# A nanobody against a bacterial PIN-family protein

The starting design was a nanobody that sat across a pair of helices and a neighboring strand of its target, a putative bacterial toxin-antitoxin system toxin component of the PIN family.

Target sequence: MAKERVILDVNVWISGLLWTGTPNRLIQAAEDGDLTLVTTPAIVEEIRGAFARPKFAARITALNTSMGELMESLLSIVEVIQDPRIEAVISQDPDDDKILACAVAAGAGSIVSGDHHLLALKRYSGIPIVTPKQFWDAWAKRPE

Starting nanobody: EVQLVESGGGLVQAGGSLRLSCVASGITSGLIAMAWYRQPPGNERDWVATISGSKPNYADSVKGRFTVSRDNAKNTLYLQMNSLEPEDTATYYCWDIVTNIWGQGTLVTVSS

Numbering runs sequentially along each chain. In CDR1, I32 and A33 rested on the target helix carrying E72, L75 and S76. CDR2 lay along the strand, with S52 and N57 hydrogen-bonded to the target's backbone. In CDR3, the backbone of I97 and V98 hydrogen-bonded to target R48.

All structures and binding effects here were predicted by evaluating modelled interfaces, not measured. Each design was built on the best so far, the baseline.

## The helix face and the strand edge

The first design changed I to K at position 32 and V to I at position 98, and predicted binding was much weaker. Both original residues had touched target E72, with V98 also covering M71 and L75. The variant had no reliable pose, leaving the cause open.

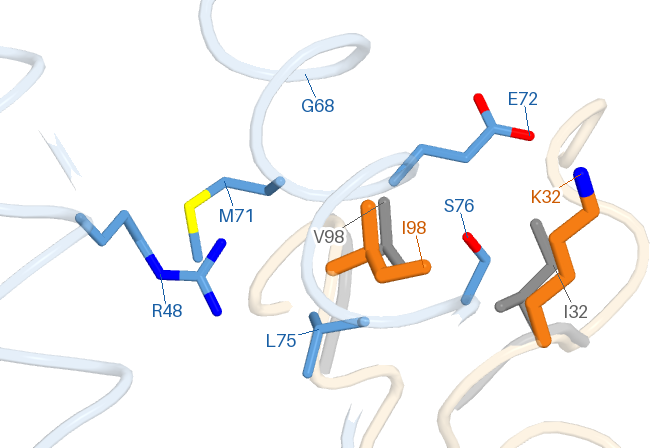
Changes at 32 and 98 laid onto the earlier pose near target R48, E72 and L75, with old side chains gray, new ones orange and target residues blue. These views use one predicted model apiece and draw its polar contacts as dashes; the text goes by what most predictions agree on, which may be fewer bonds.

Changing S to H at position 52 and V to A at position 98 was predicted to be very harmful. The small serine had hydrogen-bonded to the backbone of target V78 and V80. A ring might crowd that spot, but no dependable pose emerged to check.

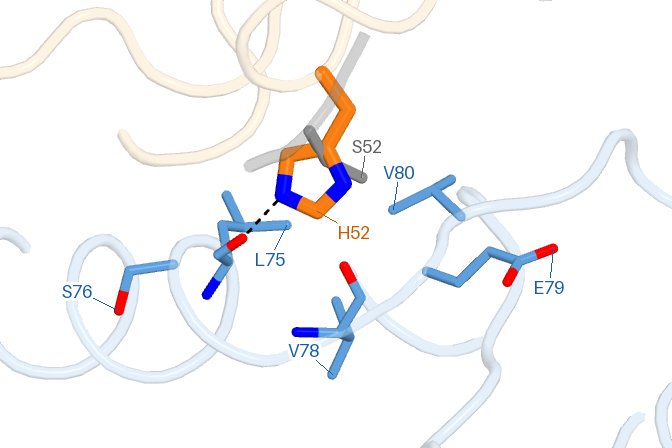
S to H at position 52, beside target V78, E79 and V80.

S to A at position 52, on its own, underperformed in silico. Without the hydroxyl, the bonds to the strand disappeared and alanine leaned on target L75. The binder shifted, and its W47 gained target P41 and V80, apparently too little compensation.

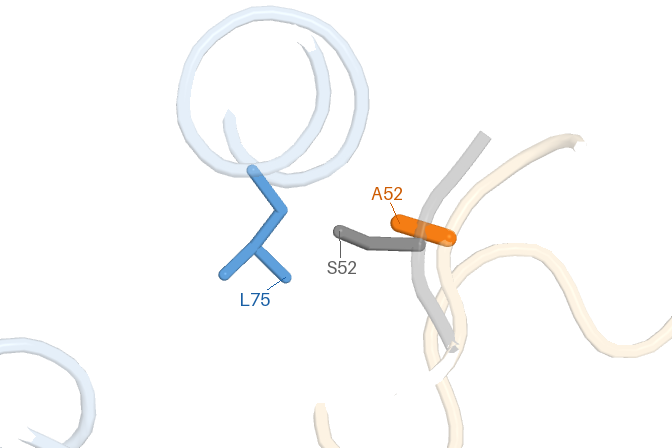
S to A at position 52 near target L75, with the old binder laid onto the new pose.

The next design changed K to V at position 55, N to L at 57, I to T at 97 and V to A at 98. It underperformed badly in silico. The original CDR2 pair had touched target E79 and the CDR3 pair L75, but with no trustworthy pose, no single change could be blamed.

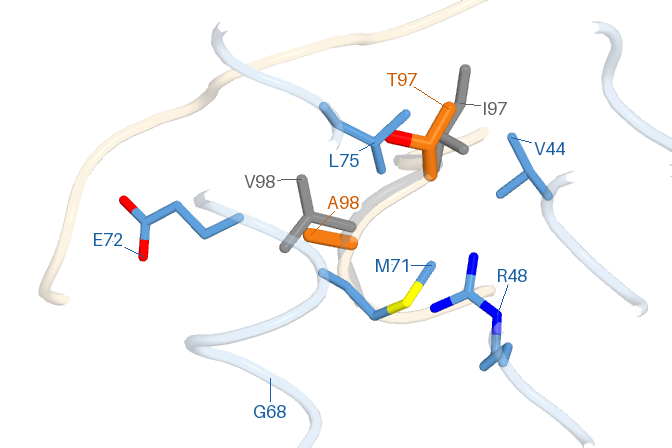
Changes at 97 and 98 laid onto the earlier pose, near target R48, M71 and L75.

## The hydrophobic patch and its rim

With I to F at position 97, predicted binding was weaker. The ring kept isoleucine's contacts with target L75 and R48 and added P41, V44 and V80, while binder N57 lost target E79. Perhaps the rigid ring fitted awkwardly despite touching more.

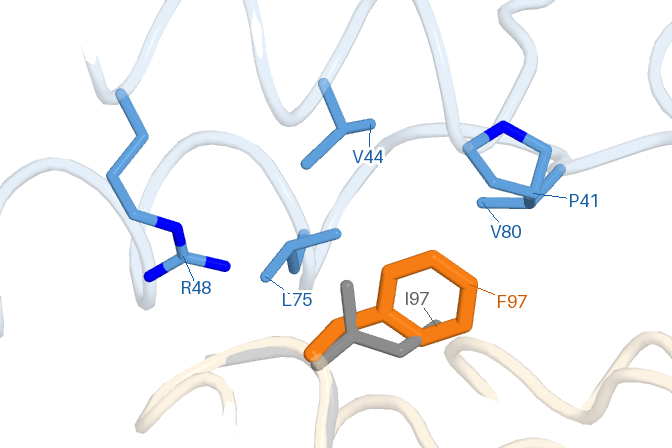
I to F at position 97, among target P41, V44, L75 and V80.

Changing S to Y at position 29, S to V at 52, T to G at 99 and N to D at 100 was predicted to be severely harmful. Binder S29 and T99 had only grazed the target, whereas S52 had bonded to the strand and N100 had rested on target R48. The modelled pose was too uncertain to interpret.

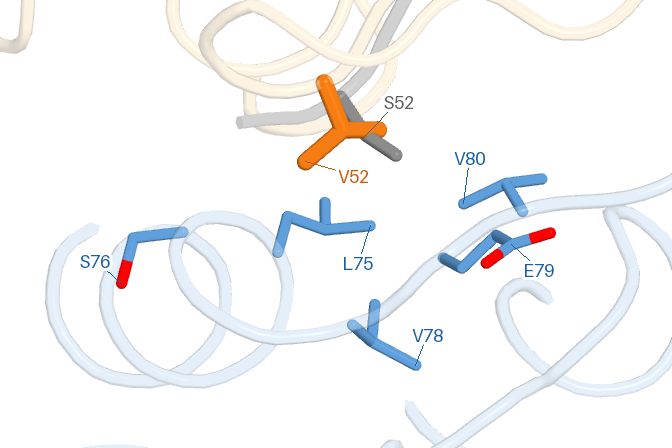
S to V at position 52 laid onto the earlier pose, near target V78 and V80.

A design with I to S at position 32 and V to N at 98 underperformed in silico. Both new residues hydrogen-bonded to target E72, but position 98 lost its packing against M71 and E72, and binder N100 left target R48. Polar bonds compete with water and may not have repaid the lost packing.

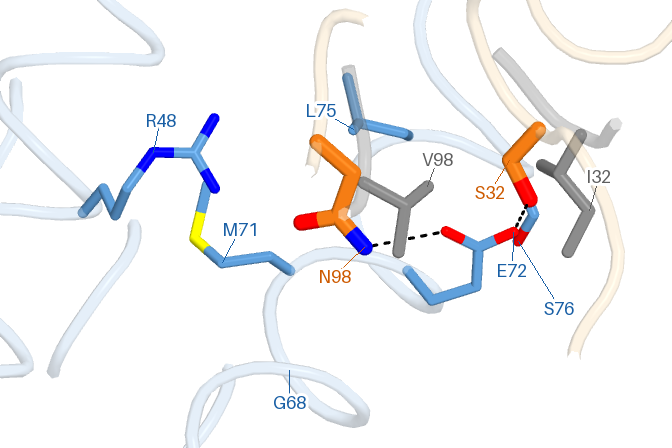
Changes at 32 and 98, around target R48, M71 and E72.

I to M at position 97 was predicted to be helpful. Methionine retained target L75 and the backbone bond to R48 while reaching V44 and V80. Its flexible chain plausibly settled into this patch more easily than the ring had. This became the baseline.

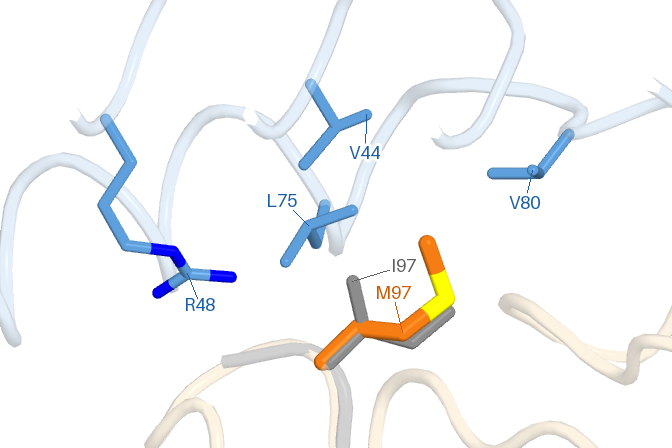
I to M at position 97, near target V44, L75 and V80.

## The glutamates and the neighboring strand

The next design changed I to K at position 32, S to A at 52, G to R at 53 and N to A at 100, and it outperformed the baseline in silico. The pose shifted. Binder K32 gave up target L75 and S76 and formed a salt bridge with E69. So did R53, which also hydrogen-bonded to E72, S73 and S76, where glycine had made no lasting contact. Binder A52 traded its strand bonds for packing on target E72 and L75, and A100 only brushed R48.

Positive charge likely suited this acidic helix, though no change was isolated. Alanine at 52 had been unfavorable alone, so context evidently mattered. All four changes were carried forward.

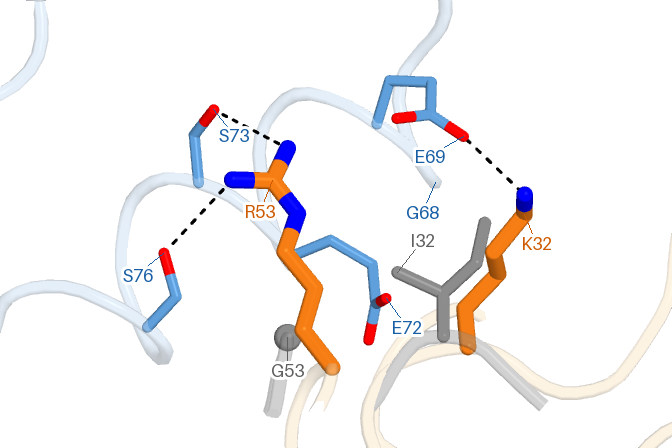
Changes at 32 and 53 near target E69, E72 and S76, with the old binder laid onto the new pose.

Predicted binding became far weaker with T to W at position 50, K to M at 55, N to F at 57 and V to I at 98. Tryptophan spread over the hydrophobic patch, and isoleucine added target M67. However, M55 and F57 could not make their predecessors' hydrogen bonds to the backbone of target I77, V78 and V80, which may have outweighed the added packing.

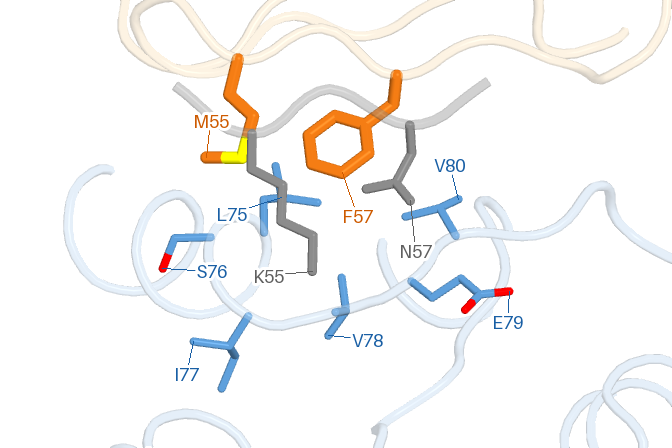
Changes at 55 and 57, along target S76 through V80.

Changing K to R at position 32, A to Q at 52, R to K at 53 and K to F at 55 underperformed heavily in silico. The binder moved, and Q52 bonded to the target's backbone. But both salt bridges to target E69 vanished, R32 paired with E72 instead, and F55 found no stable contact. Keeping the charges at 32 and 53 had not preserved their partners.

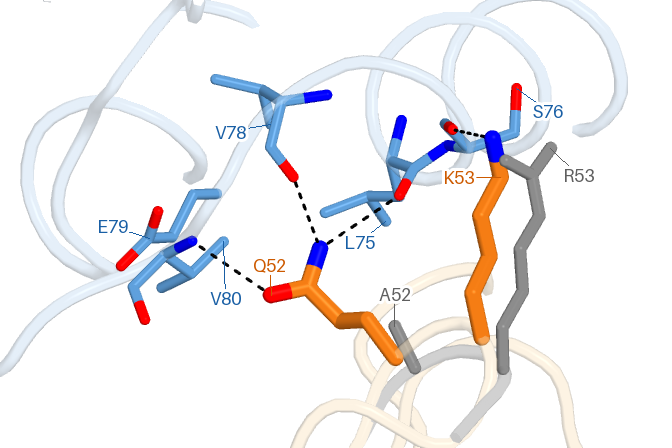
Changes at 52 and 53 near target L75, S76 and V80, with the old binder laid onto the new pose.

## CDR3 and the helix contacts

M to I at position 97, together with T to R at 99, gave stronger predicted binding. In the baseline's shifted pose, methionine had touched only target L75, and isoleucine did the same. Neither residue at 99 held a contact. Binder T50 gained target L75, but the contacts did not really explain the improvement. This design became the baseline.

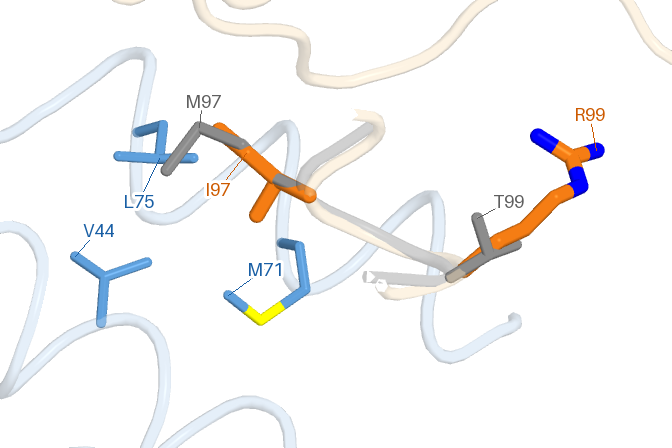
Changes at 97 and 99, with target V44, M71 and L75.

A to N at position 33 was by itself predicted to be very harmful. The backbone bond from this position to target E72 gave way to packing on L75, and neighboring K32 lost its salt bridge to target E69. The larger side chain probably nudged CDR1 out of place.

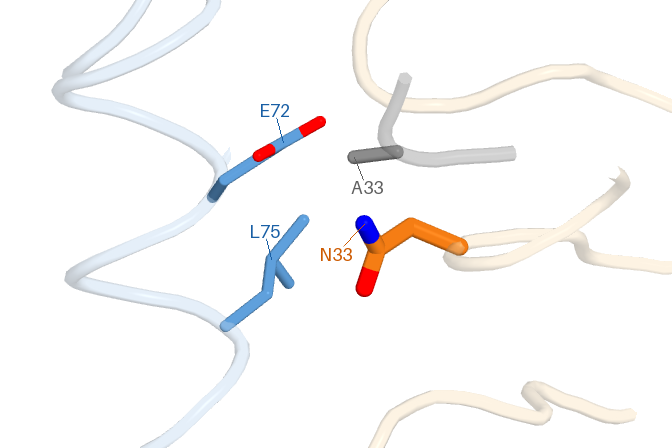
A to N at position 33, beside target E72 and L75.

A design reverting R to G at position 53 and A to N at 100 had much weaker predicted binding. Position 100 still touched target R48, but glycine kept only the backbone bond to E72, and both binder salt bridges to E69 disappeared. That pointed toward the missing arginine, although it was not tested alone.

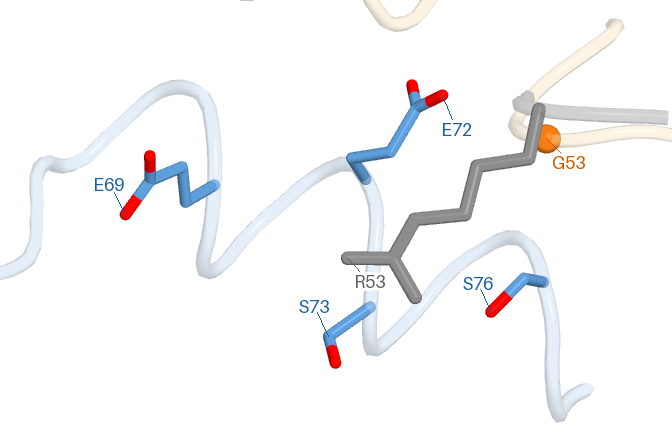
R to G at position 53, facing target E69, E72, S73 and S76.

## The strand edge and L75

Changing N to G at position 57 and I to A at 97 underperformed sharply in silico. Glycine lost asparagine's packing on target E79 and V80 and its bond to the strand. Alanine still touched target L75, presumably covering less of it, and binder A33 lost its bond to target E72.

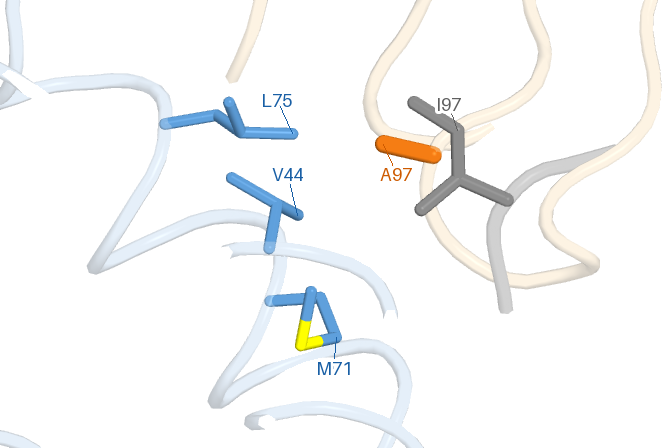
I to A at position 97, near target V44, M71 and L75.

K to I at position 55 with V to M at 98 was predicted to be highly harmful. Methionine added target M67 to valine's contact with G68. Isoleucine stayed against target S76 but lacked lysine's amine, plausibly costing the backbone bonds to I77 and V78. Binder N57 also lost target E79.

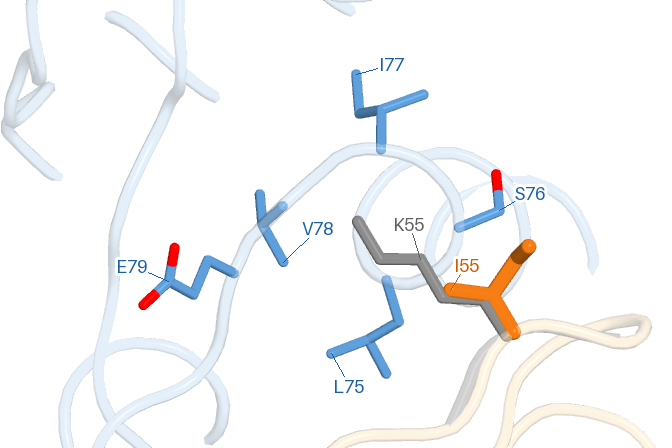
K to I at position 55, near target S76, I77 and V78.

## What the target favors

The best design carried K32, A52, R53, R99 and A100, with isoleucine restored at 97. It far outperformed the starting nanobody in silico, and its interface was modelled with confidence.

Best design: EVQLVESGGGLVQAGGSLRLSCVASGITSGLKAMAWYRQPPGNERDWVATIARSKPNYADSVKGRFTVSRDNAKNTLYLQMNSLEPEDTATYYCWDIVRAIWGQGTLVTVSS

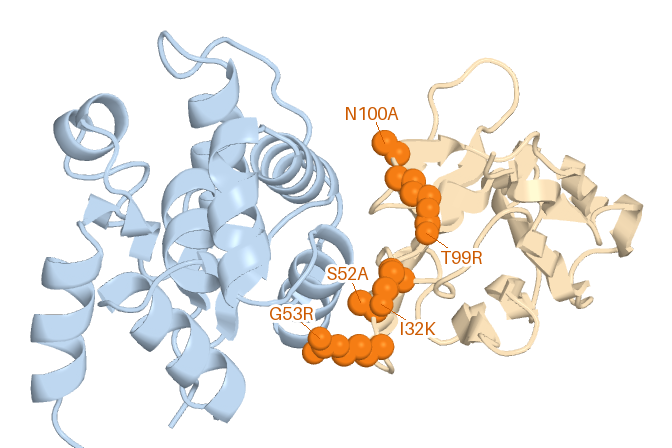
The final complex, with the target pale blue, the binder pale orange and side chains differing from the start as orange spheres.

The predictions favored positive charge facing the acidic helix: binder K32 and R53 paired with target E69, and framework R70 with E72. Small alanines at 33 and 52 sat close against that helix, the latter favored only alongside other changes. They also favored hydrogen-bond donors, binder K55 and N57, toward the backbone of target I77, V78 and V80. Target L75 suited a medium-sized nonpolar side chain at binder position 97, supported by T50, while framework W47 covered target P41 and V80 through Q82.

The predictions disfavored asparagine at 33, phenylalanine at 97 in the starting pose, and designs that stripped the donors from 55 and 57. Every design replacing binder V98 also fell behind, though always with other changes present. Extra hydrophobic contact tended not to pay when it came at the expense of the polar anchors.